The target is a LytTR family transcriptional regulator from Bacteroidales, or possibly just one domain of it. Its binding site spans several strands, their connecting loops and the side of a helix, mixing hydrophobic side chains with charged ones and exposed backbone.

Target sequence: MNRNALKSPADVPVCRHTCDGIYIRHKDYFRKYLYSDLLWVKASGCYCDLYFRDKSRLTVAFPLAVVISRLPGDLFVRLHHSYVVSLYDIETFFGNTVRIAHQDFPIGPSYRAGFLARLNILSGGRPFFPDGSDDLATN

Starting binder, a helical miniprotein of 74 residues: NFSSEYYDELMKDREIYEAFVEGFGNIEDEEEIERALEEFKKVLRREGMSEEEVERIIRAARRQFRELLRRLNQ

Predicted complex (target, then binder):
């Protein structure tokens, strides 16, 4: 295959009718799920459970890496090898824990930097994590 | 035990990613799982994985997809 025939920026859609949600297959039809309704995703190896604001749950036959690739990076953040959460629904965070809709989620060590980089944190620069891995005041 | 982190590494390989999505995305019964696992095994071998590693991946995936079927049928 000749890779020189690959796209320019003009080949990428700017906006589509589905920019507020994702269509997920239900056997013989596709159903739209709004990003604003999706609170978190829990991984179980080869499959995931999507948890919505109305407390419903949808199980999909995809590992978390696949699901993440289809969610907007500006709306969701990965906290843990098993969890992706809605950035805009985070109520509080403390220790190695994030709280959303009265549920607590762990922050894995390798996900700390990516998580904190998404937040506007007003602080004096004191590290948040005990091991100093986050150095909030630097840079 | 196969965590999401291991799937993260597997999904970085484009051929493995595409094979996984195409093979398992519409599984409805155990026969489809076994057929998809056999095709996936071929892809893993083609991508250079040892037989020991392939068998570990396939065994874990089989267990996880059978659990998925139980959840979908409840």
């Amino acid at each position: 295959m000749n890779r020189n025939a690959l796209k320019s920026p003009a080949d990428v859609p700017v906006c589509r009718h589905t920019c507020d949600g994702i269509y997920i297959r239900h056997k013989d039809y596709f159903r739209k799920y709004l990003y604003s309704d999706l609170l978190w995703v829990k991984a179980s190896g080869c499959y995931c459970d999507l948890y919505f604001r109305d407390k419903s749950r949808l199980t999909v036959a995809f590992p978390l890496a696949v699901v993440i690739s289809r969610l907007p990076g500006d709306l969701f953040v990965r906290l843990h090898h098993s969890y992706v959460v809605s950035l805009y629904d985070i109520e509080t965070f403390f220790g190695n824990t994030v709280r959303i809709a009265h549920q607590d989620f762990p922050i894995g060590p390798s996900y700390r930097a990516g998580f904190l980089a998404r937040l506007n944190i007003l602080s004096g620069g004191r590290p948040f994590f005990p091991d100093g891995s986050d150095d909030l005041a630097t840079n | 035990n196969f965590s999401s982190e291991y799937y993260d590494e597997l999904m970085k390989d484009r051929e493995i990613y595409e094979a996984f999505v195409e093979g398992f995305g519409n599984i409805e019964d155990e026969e489809e799982i076994e057929r998809a696992l056999e095709e996936f095994k071929k892809v893993l071998r083609r991508e250079g994985m040892s037989e020991e590693e392939v068998e570990r991946i396939i065994r874990a995936a089989r267990r996880q997809f059978r659990e998925l079927l139980r959840r979908l049928n409840q």

Every structure and every change in binding described here is a computer prediction, with nothing measured at the bench.

The binder initially meets the target through its first, second and fourth helices. Each mutant is built on the best design so far, the incumbent, and compared with it.

The first mutant, F20G with F65V, scores far below the starting design. The binder's F20 lies against the target's C46 and P63, and its F65 also meets the target's C46. With both rings gone, the binder cannot be placed reliably. The pair probably hollows out a shared hydrophobic patch, and glycine may also loosen the second helix.

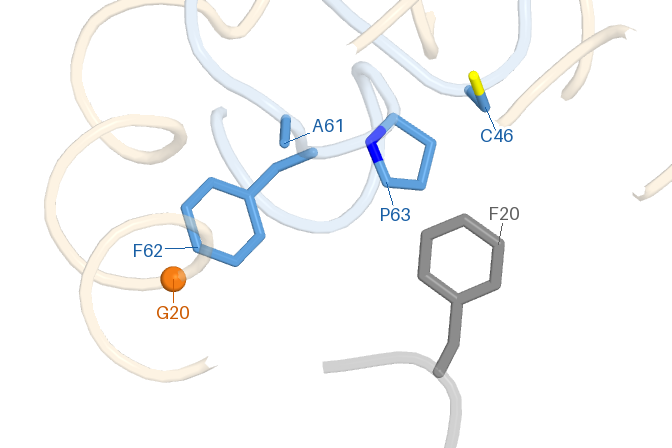
F20G overlaid on the earlier pose near the target's C46, A61, F62 and P63, with the old side chain gray, the new one orange and target residues blue. Dashes in these pictures mark polar contacts in a single prediction; a bond that most other predictions lack is treated as absent in the text.

Y7Q is predicted to be harmful. In the first helix, the binder's Y7 covers the target's G45, C46 and P63, and with glutamine the binding position becomes uncertain. Glycine and proline offer shallow surfaces that likely suit a broad ring better than a flexible amide.

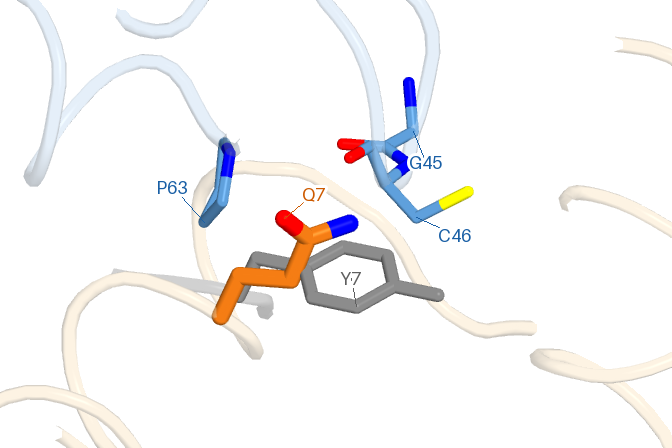
Y7Q beside the target's G45, C46 and P63.

Combining F24L with R71D is predicted to be very damaging, and no dependable complex emerges. The binder's F24 only grazes the target's A61, but its R71, in the fourth helix, rests against the target's Y47 and forms a salt bridge with the target's D49. Aspartate would turn that attraction into repulsion, although the smaller side chain at binder position 24 may contribute too.

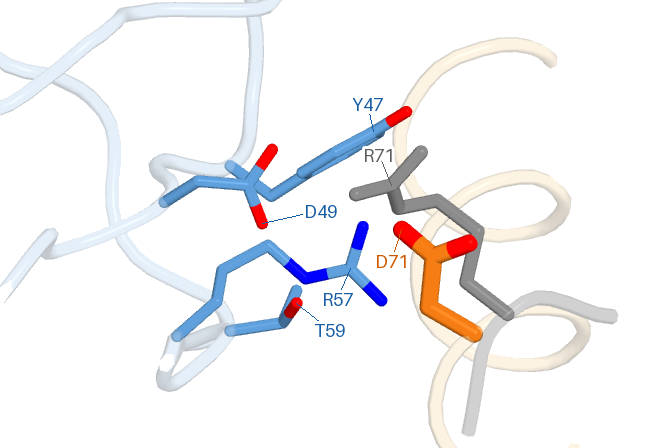
R71D overlaid on the earlier pose, with the target's Y47, D49, R57 and T59.

D8F plus F65I also falls far below the incumbent, with no clear docking arrangement. Phenylalanine cannot make the salt bridge between the binder's D8 and the target's R78, while isoleucine replaces the ring beside the target's C46 with a shorter, branched group. Either could be responsible.

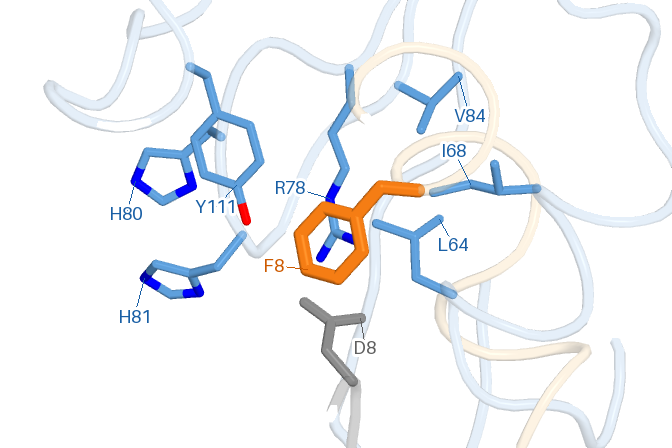
D8F overlaid on the earlier pose, near target residues including R78, H81 and Y111.

Pairing F65I with R71Y is predicted to be strongly harmful. Tyrosine could in principle stack with the target's Y47, but it has no positive charge for the target's D49, and the binder again lacks its F65 ring. The resulting placement is too doubtful to read contacts from.

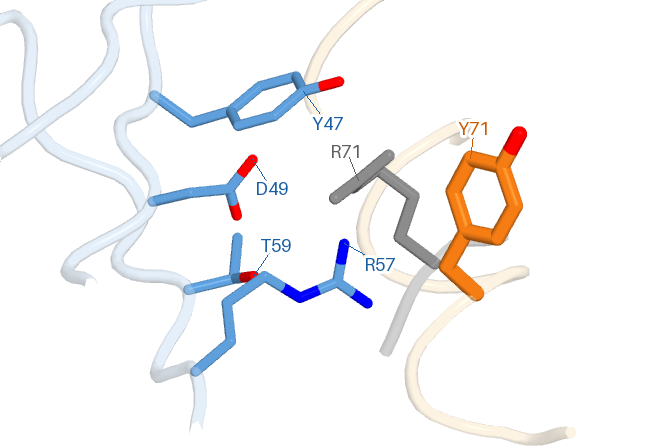
R71Y among the target's Y47, D49, R57 and T59.

Y7F with D8E scores far below the incumbent and leaves the pose unresolved. Both substitutions are conservative, keeping the ring over the target's P63 and the negative charge near the target's R78. The old contacts do not explain so large a drop, though the missing hydroxyl or the acid's extra length may matter.

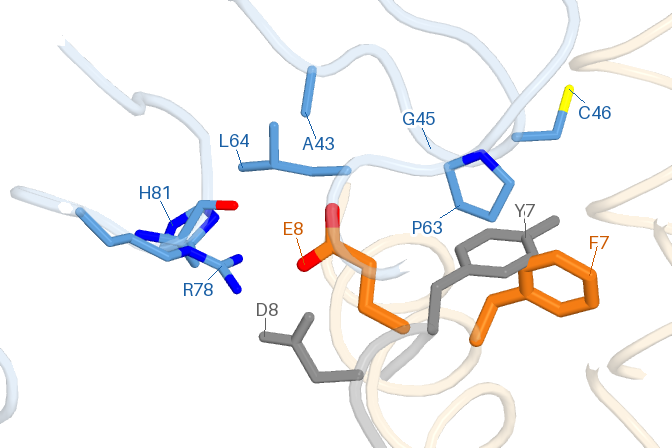
D8E and Y7F overlaid on the earlier pose, near the target's G45, C46, P63 and R78.

For D8F with Q64K, the prediction is heavy damage and no trustworthy pose. The binder's Q64 sits against the target's G45 and C46 and hydrogen bonds to the latter's backbone. Lysine is probably a poor stand-in for that neutral amide, but the salt bridge to the target's R78 is removed at the same time.

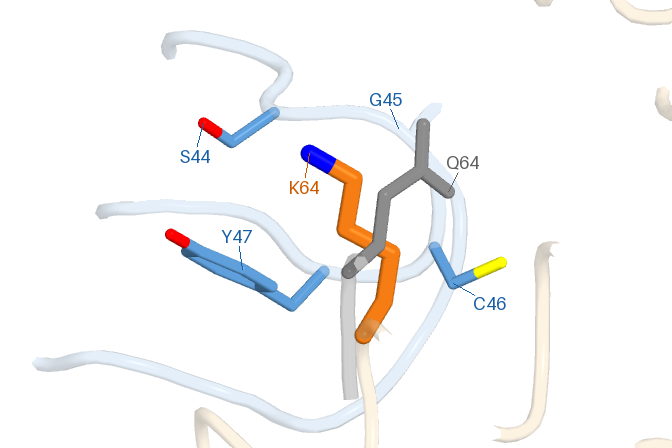
Q64K beside the target's S44, G45, C46 and Y47.

F65Y together with R71D lands far below the incumbent, again without a settled complex. Tyrosine keeps the ring near the target's C46 but brings a hydroxyl to a hydrophobic contact. Since aspartate also puts a like charge near the target's D49, this says little about the tyrosine alone.

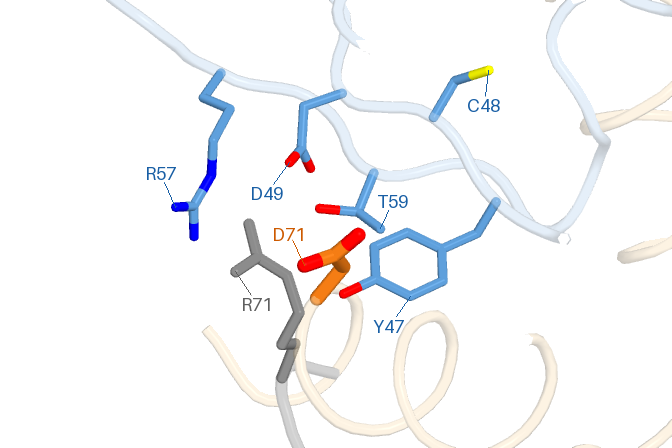
R71D overlaid on the earlier pose, near the target's Y47, D49, R57 and T59.

S4N is predicted to be helpful and becomes the incumbent. Early in the first helix, the binder's serine touches the target's H81 and hydrogen bonds to its backbone. Asparagine gives up that bond but stays against the histidine, meets the target's A43, and hydrogen bonds to the target's S82 and the backbone of its A43 and G45. The longer amide, both a donor and an acceptor, seems well suited to bridging these neighboring stretches of the target.

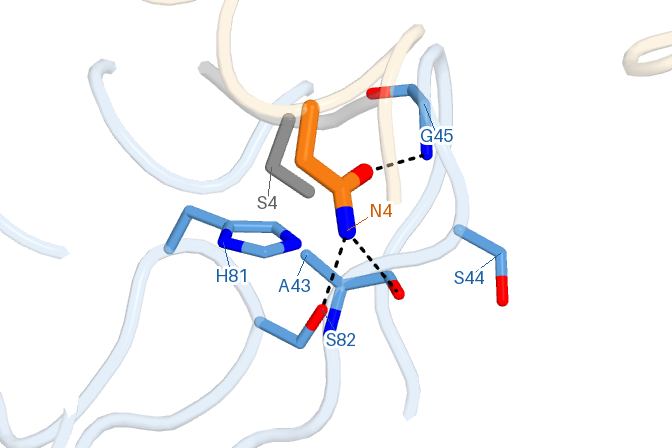
S4N, with the old binder overlaid on the new pose, among the target's A43, G45, H81 and S82.

Y17E with F20E scores far below the new incumbent, and its placement is unreliable. The binder's Y17 leans on the target's V66 and hydrogen bonds to the target's S69, while its F20 covers the target's P63. Glutamates here would bring charge to a largely nonpolar surface, where shedding water is likely to be costly.

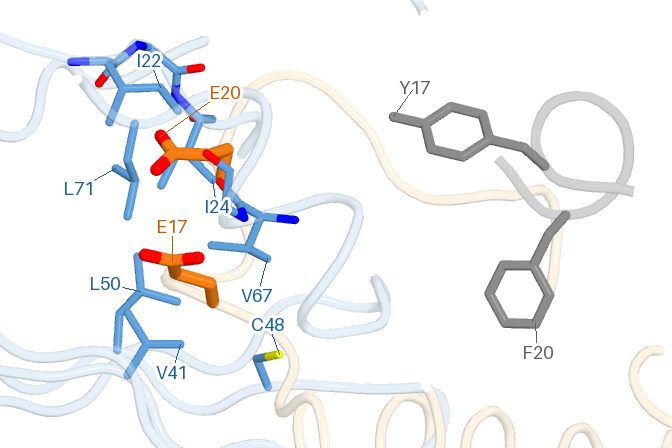
Y17E and F20E overlaid on the earlier pose, with target residues including I24, L50, V67 and I68.

The mutant carrying Q64E and R71L is predicted to be very harmful. Glutamate retains the backbone hydrogen bond to the target's C46 but no longer meets the target's G45. Leucine cannot pair with the target's D49 and only skims the target's Y47, which also loses contact with the binder's E67. The missing salt bridge is a plausible cause, though the new charge at binder position 64 may share the blame.

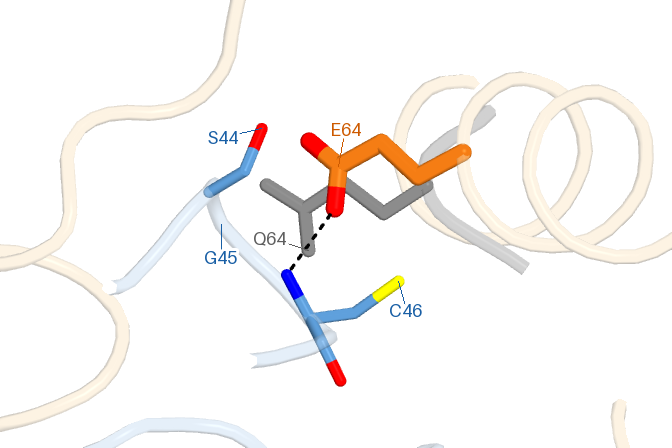
Q64E beside the target's S44, G45 and C46.

N26V with L68A scores far above the incumbent and takes its place. In the loop after the second helix, the binder's N26 hardly reaches the target's R25. Valine nestles against the target's H26 and L58 and forms a backbone-to-backbone hydrogen bond with the target's R25, in keeping with valine's liking for extended conformations. In the fourth helix, alanine keeps leucine's contact with the target's Y47 but gives up the target's T59 and A61.

The whole pose shifts. The binder's Y17, F20 and F24 settle against the target's S69, F62 and A61, respectively, while a few contacts fade, including the bond from the binder's N4 to the target's A43. The smaller alanine may make room for the loop to dock, but neither substitution can be credited alone.

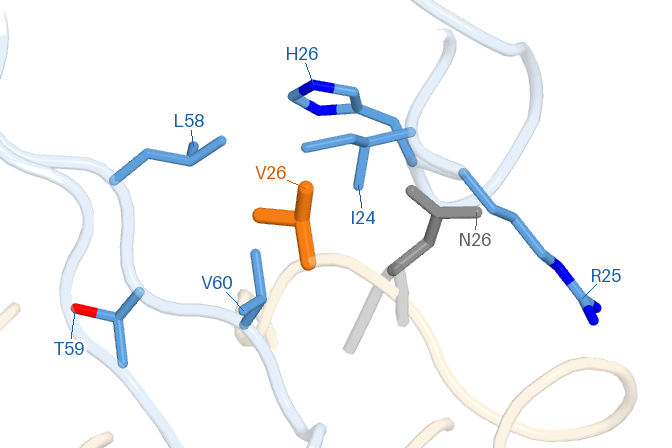
N26V, with the old binder overlaid on the new pose, near the target's R25, H26 and L58.

E22Q plus L72R is predicted to be harmless but brings no gain, so the incumbent stays. Binder position 22 goes from no stable contact to a faint one with the target's R25, and position 72 loses a faint one with the target's T59. Both appear peripheral.

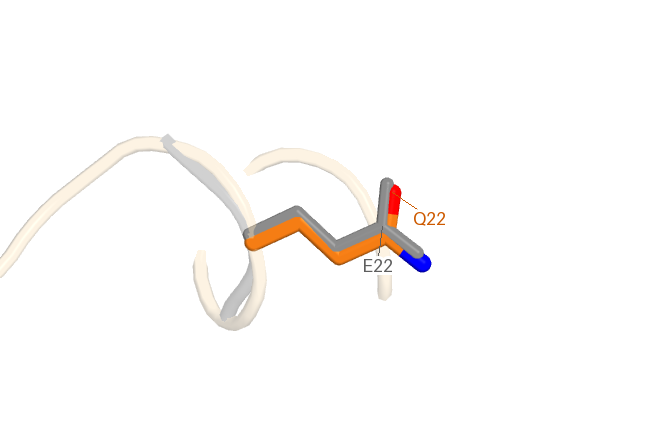
E22Q, with no target residue near enough to be drawn.

F20D with E67R is predicted to be severely damaging. Aspartate abandons the target's F62 and P63, and arginine loses the binder's marginal contact with the target's Y47. The first helix rearranges its contacts too: the binder's N4 leaves the target's H81 and S82 for the target's G45 and Y47. Losing the aromatic ring is the likelier cause, given how little the binder's E67 touches.

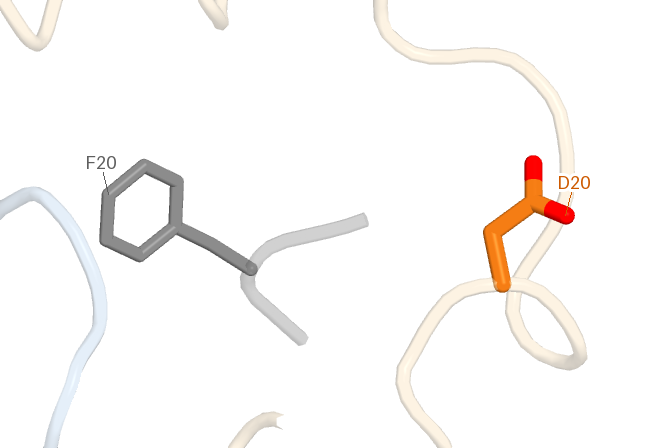
F20D, with the old binder overlaid on the new pose and no target residue near enough to be drawn.

A19D alone scores far below the incumbent, with no credible pose. The binder's A19 has no lasting contact with the target, so the contacts offer no explanation. Aspartate is a poor helix former and might disturb the second helix right next to the binder's F20.

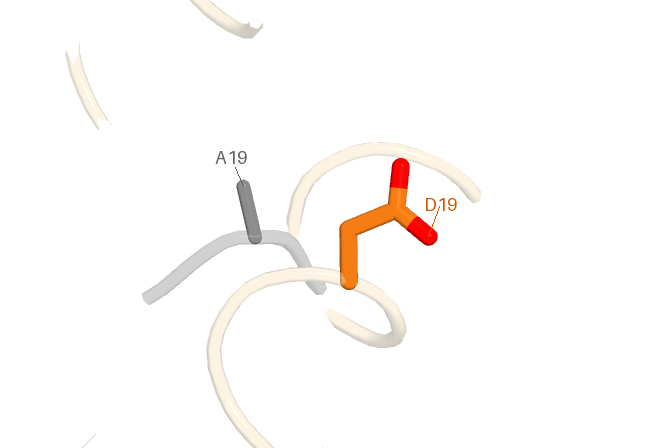
A19D overlaid on the earlier pose, with no target residue near enough to be drawn.

F20W with V21S is predicted to be advantageous, and both substitutions are carried forward. Tryptophan keeps phenylalanine's contacts with the target's F62 and P63, extends to the target's C46 and hydrogen bonds to the backbone of the target's A61. Serine, like the valine before it, only brushes the target. Elsewhere, the binder's R71 gains a hydrogen bond to the target's T59, and its E28 slips off the target's H26. The indole's larger face and NH donor offer an appealing explanation, though serine's share is unknown.

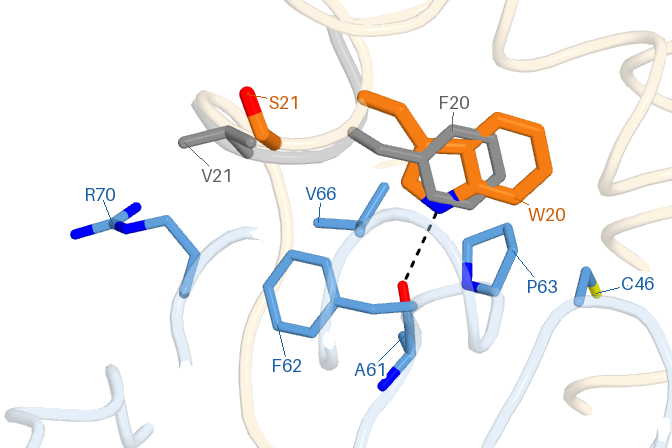
F20W and V21S near the target's C46, A61, F62, P63, V66 and R70.

L72R on its own is predicted to be tolerated, scoring about level with the incumbent, and is not kept. Leucine's glancing contacts with the target's R57 and T59 disappear, and small contacts shuffle around the target's H26, K27 and H81. The leucine seems to add little to the interface.

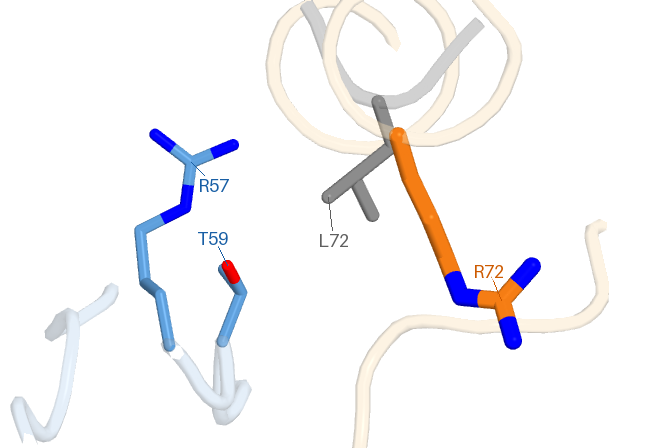
L72R near the target's R57 and T59.

A68I with L72A drops far below the incumbent. Isoleucine adds a contact with the target's T59, alanine makes no steady contact, and the binder's R71 gains a hydrogen bond to the target's Y47. However, the binder's I27 loses its hold on the target's Y47 and T59, including a backbone hydrogen bond to the threonine. Since the binder's L72 can be replaced by arginine without predicted cost, the likelier cause is bulk at position 68 crowding out the loop.

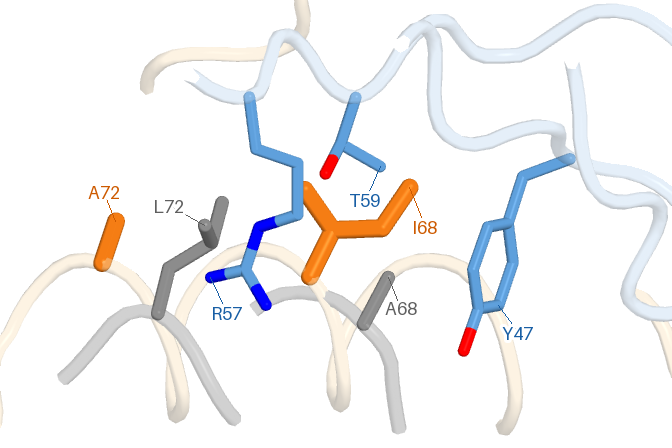
A68I and L72A near the target's Y47, R57 and T59.

E5Q with W20Y is predicted to be very harmful. Glutamine preserves the binder's contact with the target's H81. Tyrosine still meets the target's F62 and P63, but loses the target's C46 and the backbone bond to its A61. Phenylalanine makes much the same contacts in an earlier incumbent, so tyrosine's hydroxyl or the charge removed at binder position 5 may add to the penalty.

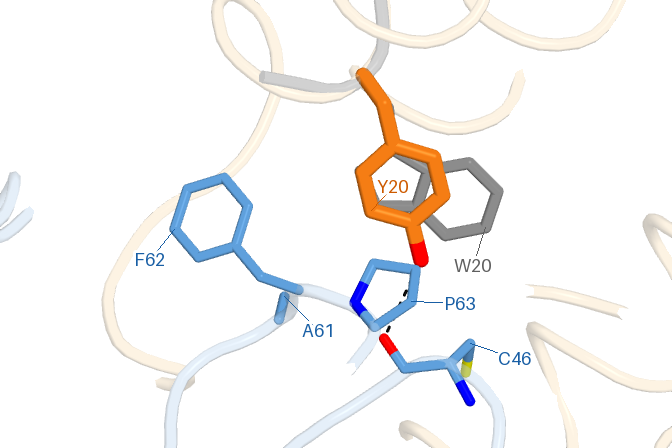
W20Y among the target's C46, A61, F62 and P63.

The best design overall carries S4N, F20W, V21S, N26V and L68A. It scores far above the start, and its interface is predicted with confidence.

Final sequence: NFSNEYYDELMKDREIYEAWSEGFGVIEDEEEIERALEEFKKVLRREGMSEEEVERIIRAARRQFREALRRLNQ

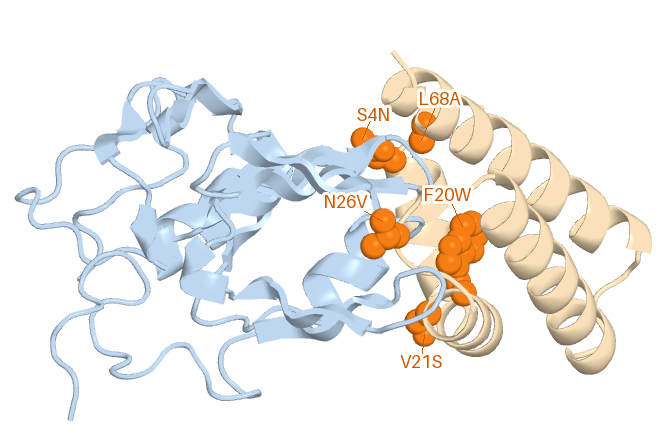
The final complex, with the target pale blue, the binder pale orange and the side chains that differ from the start as orange spheres.

For this target, the predictions favor a hydrophobic center over its C46, A61, F62, P63 and V66, supplied by the binder's Y7, M11, Y17, W20, F24 and F65. Tryptophan at binder position 20 combines broad coverage with a backbone hydrogen bond. Alongside it, they favor hydrophobic V26 and I27 in the binder's loop, pairing backbone to backbone with the target's R25 and T59, and a small residue at binder position 68 that seems to leave them room.

Around the edge, the favored binder has asparagine at position 4 for the target's G45 and S82, aspartate at 8 for the target's R78, glutamine at 64 for the backbone of the target's C46, and arginine at 71 for the target's D49. Binder positions 22 and 72 look forgiving.

The predictions argue against glutamine at binder position 7 and aspartate at 19. With less certainty, because these substitutions come in pairs, they also disfavor small or acidic residues at 20, added bulk at 68, and giving up the phenylalanine at 65 or either salt bridge at 8 and 71.